Scientist: The target is an archaeal exosome protein: MGVHHLTWRVTASGLEDEILIARAISELIGSDELVEIEKTTSYYGSPIHLINATTKKNKLAIKSLAKLGNTNLDILISSLDERLDENNTLHFRIGLDELIRGDIVIVSSKDKSVKGQTKLEVYPGQSPMEEARSILKQAKVDIV

The starting nanobody, numbered sequentially along its chain, is: EVQLVESGGGLVQAGGSLRLSCVASGITDSDNQMAWYRQPPGNERDWVATIWRRFISYADSVKGRFTVSRDNAKNTLYLQMNSLEPEDTATYYCWDEDEDIWGQGTLVTVSS

Computed backbone of the complex, before any changes:
Amino acid sequence: MGVHHLTWRVTASGLEDEILIARAISELIGSDELVEIEKTTSYYGSPIHLINATTKKNKLAIKSLAKLGNTNLDILISSLDERLDENNTLHFRIGLDELIRGDIVIVSSKDKSVKGQTKLEVYPGQSPMEEARSILKQAKVDIV
Amino acid sequence: EVQLVESGGGLVQAGGSLRLSCVASGITDSDNQMAWYRQPPGNERDWVATIWRRFISYADSVKGRFTVSRDNAKNTLYLQMNSLEPEDTATYYCWDEDEDIWGQGTLVTVSS
Repeated sequence: MGVHHLTWRVTASGLEDEILIARAISELIGSDELVEIEKTTSYYGSPIHLINATTKKNKLAIKSLAKLGNTNLDILISSLDERLDENNTLHFRIGLDELIRGDIVIVSSKDKSVKGQTKLEVYPGQSPMEEARSILKQAKVDIV
Repeated sequence: EVQLVESGGGLVQAGGSLRLSCVASGITDSDNQMAWYRQPPGNERDWVATIWRRFISYADSVKGRFTVSRDNAKNTLYLQMNSLEPEDTATYYCWDEDEDIWGQGTLVTVSS
């Protein structure tokens, strides 16, 4: 029904505050119970944390997208052809440092960013692009 | 106005245990991120542990020996310290990271 699942993902170095990041991700997804932190090591042996949050609930996913705000949602809408892949997954990144400071900024760099992914439910006869646009417009309504 | 008061410090033999308490007075948010720090004599404050909701992190030097917990009904943060070593001798402080407020500290002395 619109969104199959939404995922937020980030890799934090050992120098970063993984609990503060988990708090930020919890607010993005709308529940700390959906957030997981996995401690592991990089290829070079440095400690890292993998922080993931996923929801399969359409309403929660749209509320999470609404947290991006009008400006960011408009950026996603205007660049859908760059962000929607062949598997009907919408890809975007927000700045990690900005997020921790309370600002949400769409970024293109993989470094110090949080990866957002939204898998869409697209039925036969529907346009993936139109469905993606509809979901993002729905998120804009939920802001207000 | 929020104040933090640590207690439970004292003299203990190596291998022993202590439980520290940090009681918050005034308006506190049970959702605040809280931490324990310690300052060994003549040294800087070192991070010990951090807690926010179910998420907890420990310094490597105390992992497996110390346990942080909260009782939100009592506005109290705890630090259970087991298998104490002389190197654990320090003044222990609690910190409310959201309010940026420190307690006055409680002294823990571990004798060999």

Colleague: Every structure and binding outcome here comes from prediction, not measurement.

Scientist: What does W to R at position 52 do? This CDR2 tryptophan rests against target R23, S26 and D32.

Colleague: Predicted binding is far weaker, with no reliable pose. Arginine probably replaces the broad ring poorly, and it brings positive charge near target R23.

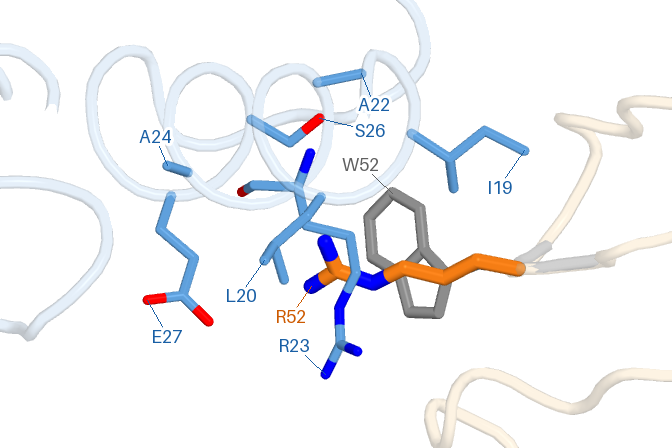
W to R at 52, overlaid on the baseline pose near target R23 and S26, with the old side chain gray, the new one orange and target residues blue. Dashes in these pictures mark polar contacts in a single prediction; the text follows the consensus of the predictions, so the two can differ.

Scientist: And W to I at position 52, replacing the same ring?

Colleague: That also scores far below the starting design, which remains the baseline. No dependable pose emerges, suggesting that hydrophobicity cannot substitute for tryptophan's size and flat shape.

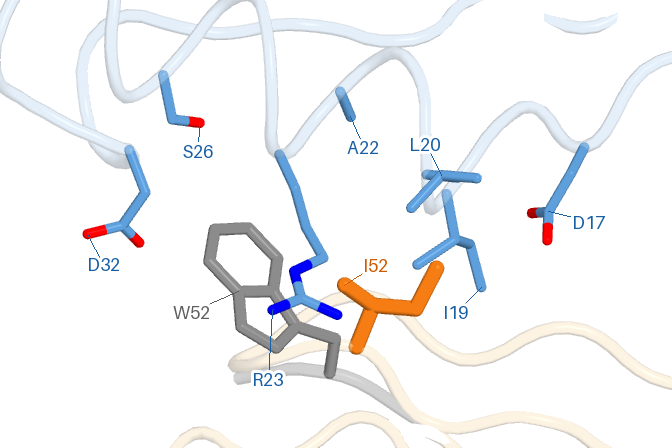
W to I at 52, overlaid on the baseline pose near target R23, S26 and D32.

Scientist: What about R to N at position 53 with S to N at 57? R53 forms a salt bridge with target D32, while S57 hydrogen-bonds to target E18 and touches I19.

Colleague: The variant scores far below the baseline and cannot be placed confidently. Losing the charge pair or crowding serine's site could be responsible.

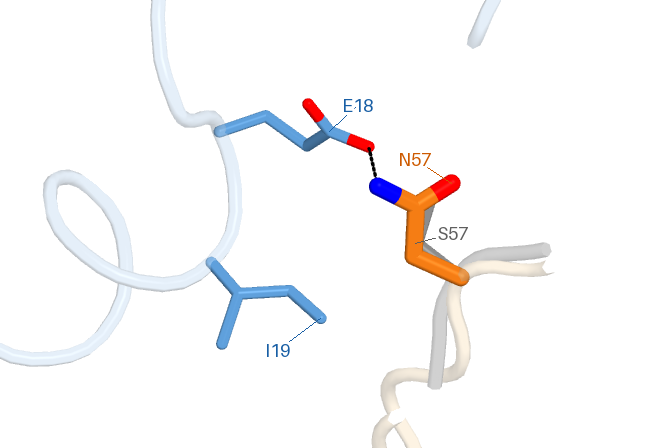
S to N at 57, with target E18 and I19.

Scientist: In CDR3, E97 sits near target D17, another acid. How does E to H at position 97 fare?

Colleague: Predicted binding is stronger, and this becomes the baseline. H97 lies against target L20, so the edit probably both relieves repulsion and adds packing.

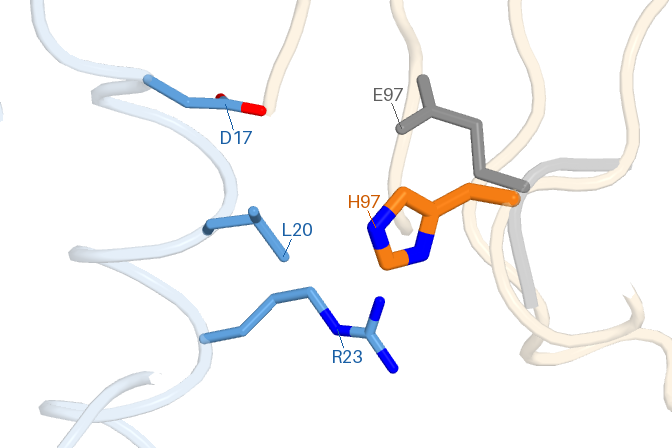
E to H at 97, with target D17, L20 and R23.

Scientist: Take F to L at position 55, I to T at 56 and S to I at 57. F55 covers target I19, V35 and I37, I56 grazes I19, and S57 bonds to E18.

Colleague: Together they score below the baseline. L55 keeps only target V35. I57 meets target E18, I19 and H49 without the hydrogen bond, and binder R54 loses its salt bridge to D32. Reduced packing at 55 and the lost polar contacts may both matter.

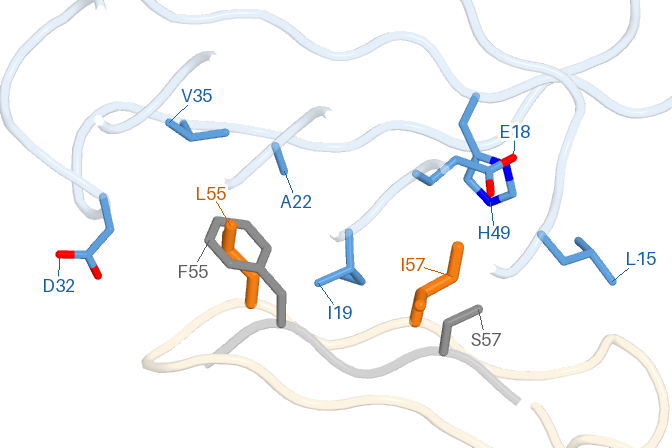
F to L at 55 and S to I at 57, with target E18, I19, V35 and H49.

Scientist: Suppose we pair W to Y at position 52 with S to E at 57? In this baseline, W52 contacts target R23 and D32, and S57 contacts E18 and I19.

Colleague: Predicted binding is much weaker, and the pose is uncertain. Glutamate may repel target E18, and tyrosine may cover too little surface, but their effects cannot be separated.

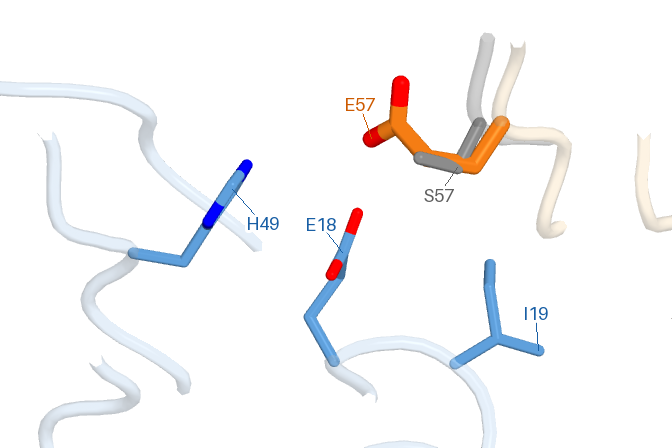
S to E at 57, with target E18, I19 and H49.

Scientist: How about Q to E at position 33, S to K at 57 and H to L at 97? Q33, in CDR1, hydrogen-bonds to target R23, S57 bonds to E18, and H97 touches L20.

Colleague: This scores below the baseline. Binder E33 and K57 form salt bridges with target R23 and E18, respectively. However, the new glutamate also sits near target D17, and L97 makes no lasting contact. Those costs plausibly outweigh the new charge pairs.

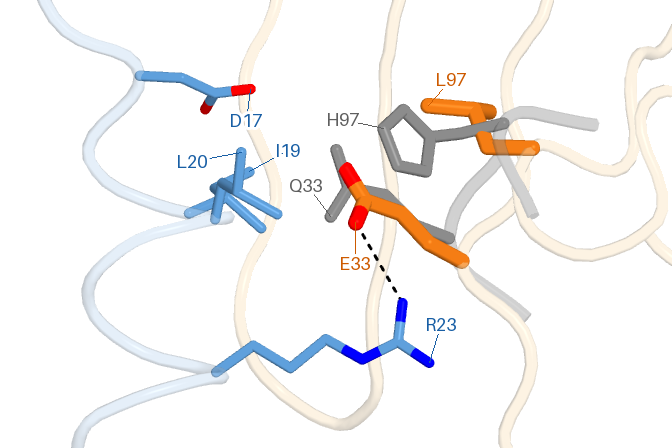
Q to E at 33 and H to L at 97, with target D17, L20 and R23.

Scientist: What does I to T at position 56 do alone? The isoleucine only brushes target I19.

Colleague: Predicted binding is essentially unchanged, so the baseline stays. Threonine brushes I19 too. This suggests that the earlier loss involving this edit came from its partners at 55 and 57.

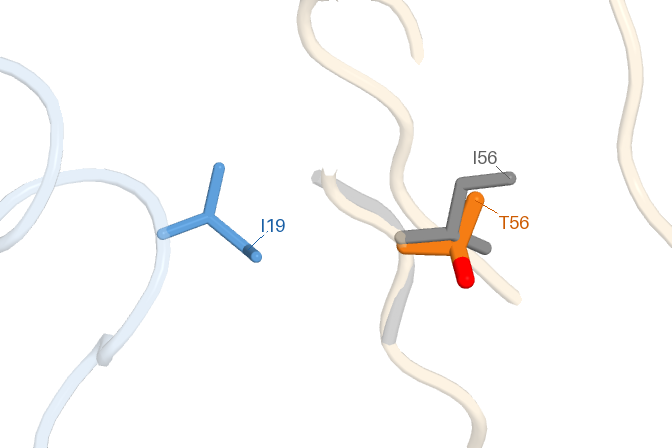
I to T at 56, with target I19.

Scientist: Consider R to Q at position 53, F to L at 55 and I to M at 56. R53 pairs with target D32, F55 covers I19, V35 and I37, and I56 skims I19.

Colleague: Predicted binding is weaker. Q53 touches target D32 without a salt bridge, L55 shifts to A22, and M56 still skims I19. Binder R54 gains contact with target E33 but loses its bond to the D32 backbone, and binder Q33 lets go of R23. The disturbance seems to spread beyond the edited sites.

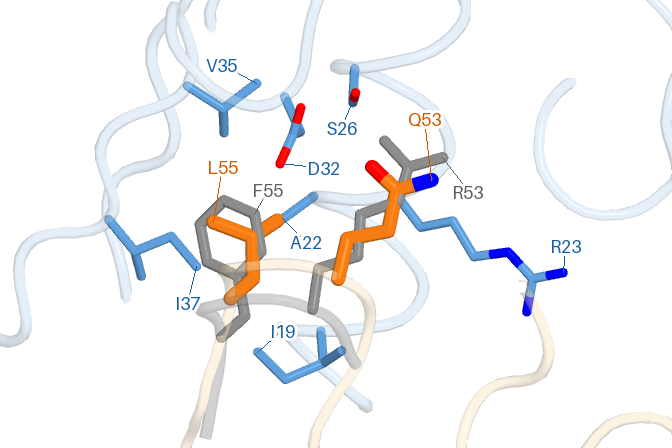
F to L at 55 and R to Q at 53, with target A22, D32, V35 and I37.

Scientist: And just F to Y at position 55, on that patch of target I19, V35 and I37?

Colleague: It scores far below the baseline, with no trustworthy pose. Tyrosine adds only a hydroxyl, so this nonpolar patch probably lacks the room or the hydrogen-bond partner for it.

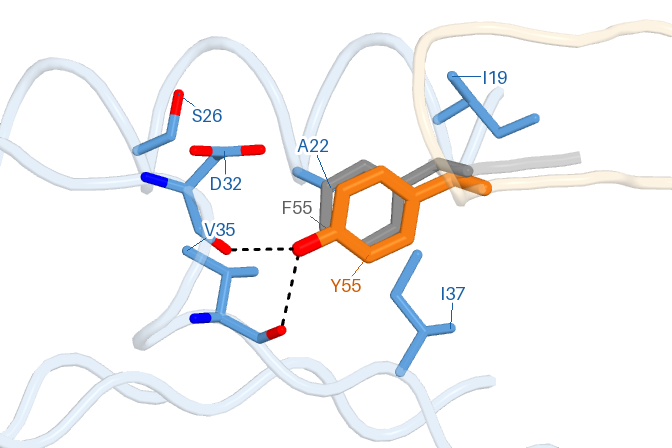
F to Y at 55, with target I19, A22, V35 and I37.

Scientist: What happens with R to K at position 54, F to V at 55 and S to Y at 57? R54 pairs with target D32 and bonds to the backbone of D32 and V35. F55 covers the nonpolar patch, and S57 bonds to target E18.

Colleague: Predicted binding is far weaker, and no clear placement emerges. Lysine keeps the charge but lacks arginine's spread of hydrogen-bond donors. Valine may also be too small and tyrosine too bulky.

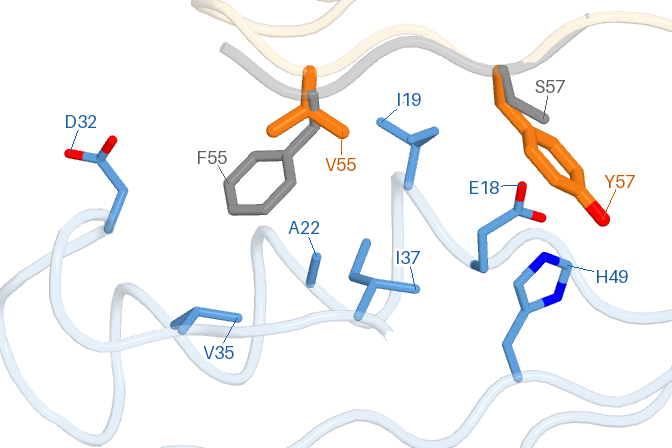
F to V at 55 and S to Y at 57, overlaid on the baseline pose near target E18, I19, V35 and I37.

Scientist: What about Q to I at position 33, M to V at 34 and I to T at 56? Q33 bonds to target R23, M34 has no regular target contact, and I56 grazes I19.

Colleague: The variant scores above the baseline and replaces it. I33 nestles against target I19, L20 and R23, while V34 stays off the target and T56 still grazes it. Binder D31 gains a backbone hydrogen bond to R23, S57 adds packing against E18, and F55 loses I19. Hydrophobic packing at 33 is the likeliest explanation, though no variant isolates it.

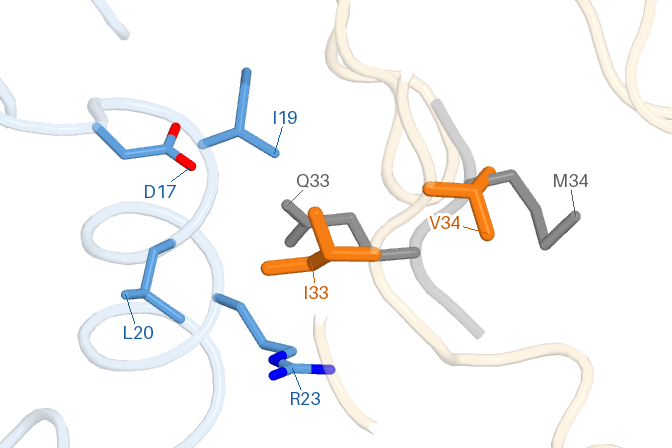
Q to I at 33 and M to V at 34, with target I19, L20 and R23.

Scientist: Take I to Y at position 51, F to Y at 55 and S to I at 57. I51 hardly reaches target I19, F55 now covers A22, V35 and I37, and S57 contacts E18 and I19.

Colleague: That scores far below the new baseline, leaving the pose unresolved. Tyrosine at 55 was damaging alone and may be enough to explain it.

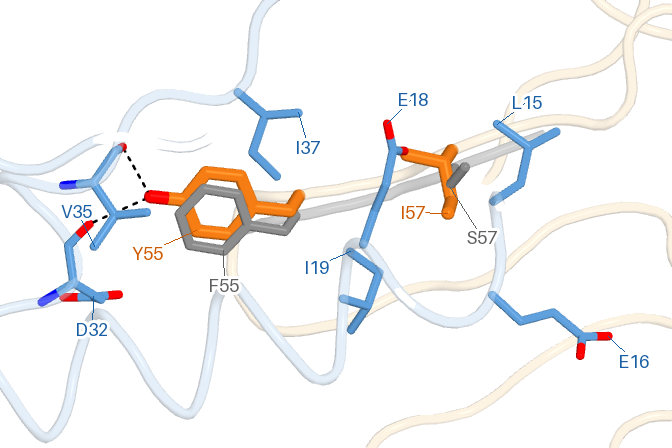
F to Y at 55 and S to I at 57, with target E18, I19, V35 and I37.

Scientist: How do T to R at position 50, R to P at 53 and F to W at 55 fare? T50 touches target I19, R53 pairs with D32, and F55 covers A22, V35 and I37.

Colleague: Predicted binding is much weaker, without a credible pose. Proline removes a charge and restricts the loop's backbone, while the two larger side chains may crowd the nonpolar surface.

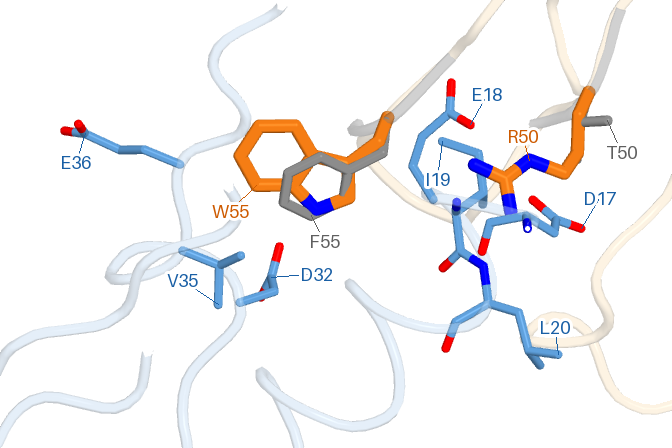
F to W at 55 and T to R at 50, overlaid on the baseline pose near target I19, D32 and V35.

Scientist: And F to H at position 55 with S to N at 57, where the old residues meet the nonpolar patch and target E18?

Colleague: The pair scores far below the baseline, and its contacts cannot be assigned reliably. Histidine may be too polar for the patch, and asparagine may not reproduce serine's bonding geometry.

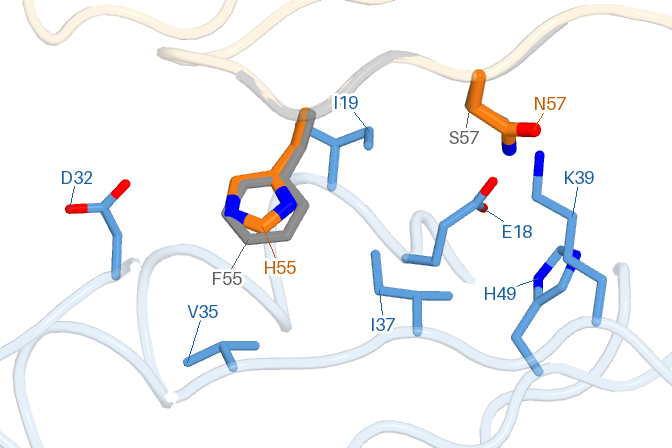
F to H at 55 and S to N at 57, overlaid on the baseline pose near target E18, I19, V35 and I37.

Scientist: Consider D to L at position 31, I to L at 33 and D to K at 98. All three contact target R23: D31 by a backbone hydrogen bond, I33 by packing and D98 by a salt bridge.

Colleague: Predicted binding is far weaker, with no settled pose. Reversing the charge at 98 probably turns attraction to R23 into repulsion, though the other edits may contribute.

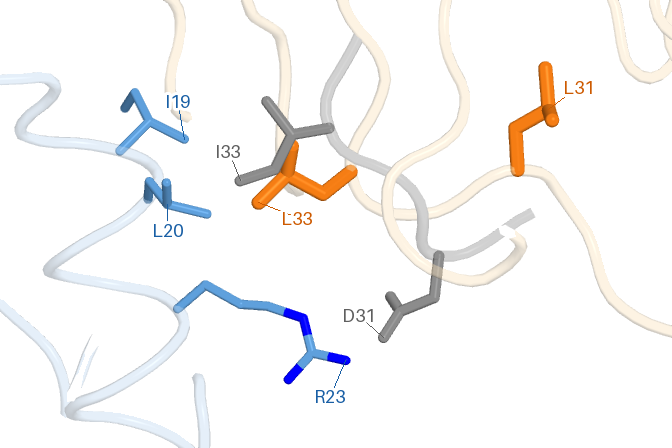
I to L at 33 and D to L at 31, with target I19, L20 and R23.

Scientist: What about D to F at position 29 in CDR1 and D to R at 100 in CDR3? Neither aspartate touches the target consistently.

Colleague: This scores above the baseline, and both edits are kept. Neither new residue makes a lasting target contact, and binder S57 loses its packing against E18. The contacts do not explain the gain.

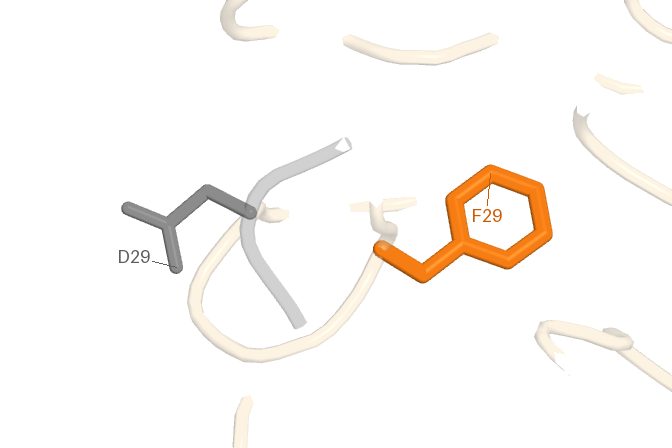
D to F at 29, with the previous binder overlaid on the new pose and no target residue near enough to draw.

Scientist: Which design is best overall?

Colleague: That variant, whose predicted binding is far stronger than the starting design's. It has a confidently modelled interface and carries F29, I33, V34, T56, H97 and R100: EVQLVESGGGLVQAGGSLRLSCVASGITFSDNIVAWYRQPPGNERDWVATIWRRFTSYADSVKGRFTVSRDNAKNTLYLQMNSLEPEDTATYYCWDHDERIWGQGTLVTVSS

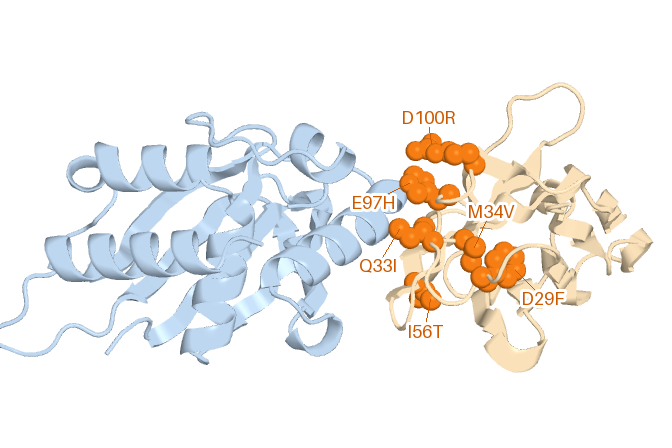
The final complex, with the target pale blue, the binder pale orange and side chains that differ from the start as orange spheres.

Scientist: So what does this target want from a binder?

Colleague: The predictions favor keeping the core of CDR2. That means tryptophan at 52 against target R23, S26 and D32, and phenylalanine at 55 on target A22, V35 and I37. Arginines at 53 and 54 pair with target D32, with R54 also bonding to the target backbone. Small side chains suit 50 and 57, where both touch target I19 and serine bonds to E18 and the L15 backbone. Only 52 and 55 in this core have single-edit evidence.

Around target I19, L20 and R23, the favored design has a branched hydrophobic residue at 33, histidine at 97 and an acid at 98. In its framework, Y37 bonds to target E16 and W47 rests against L15 and E16, though neither is varied.

The predictions argue against replacing W52, adding a hydroxyl at 55 or placing an acid near target D17. Less directly, they disfavor giving up the salt bridges to target D32 and R23, or putting a larger side chain at 57.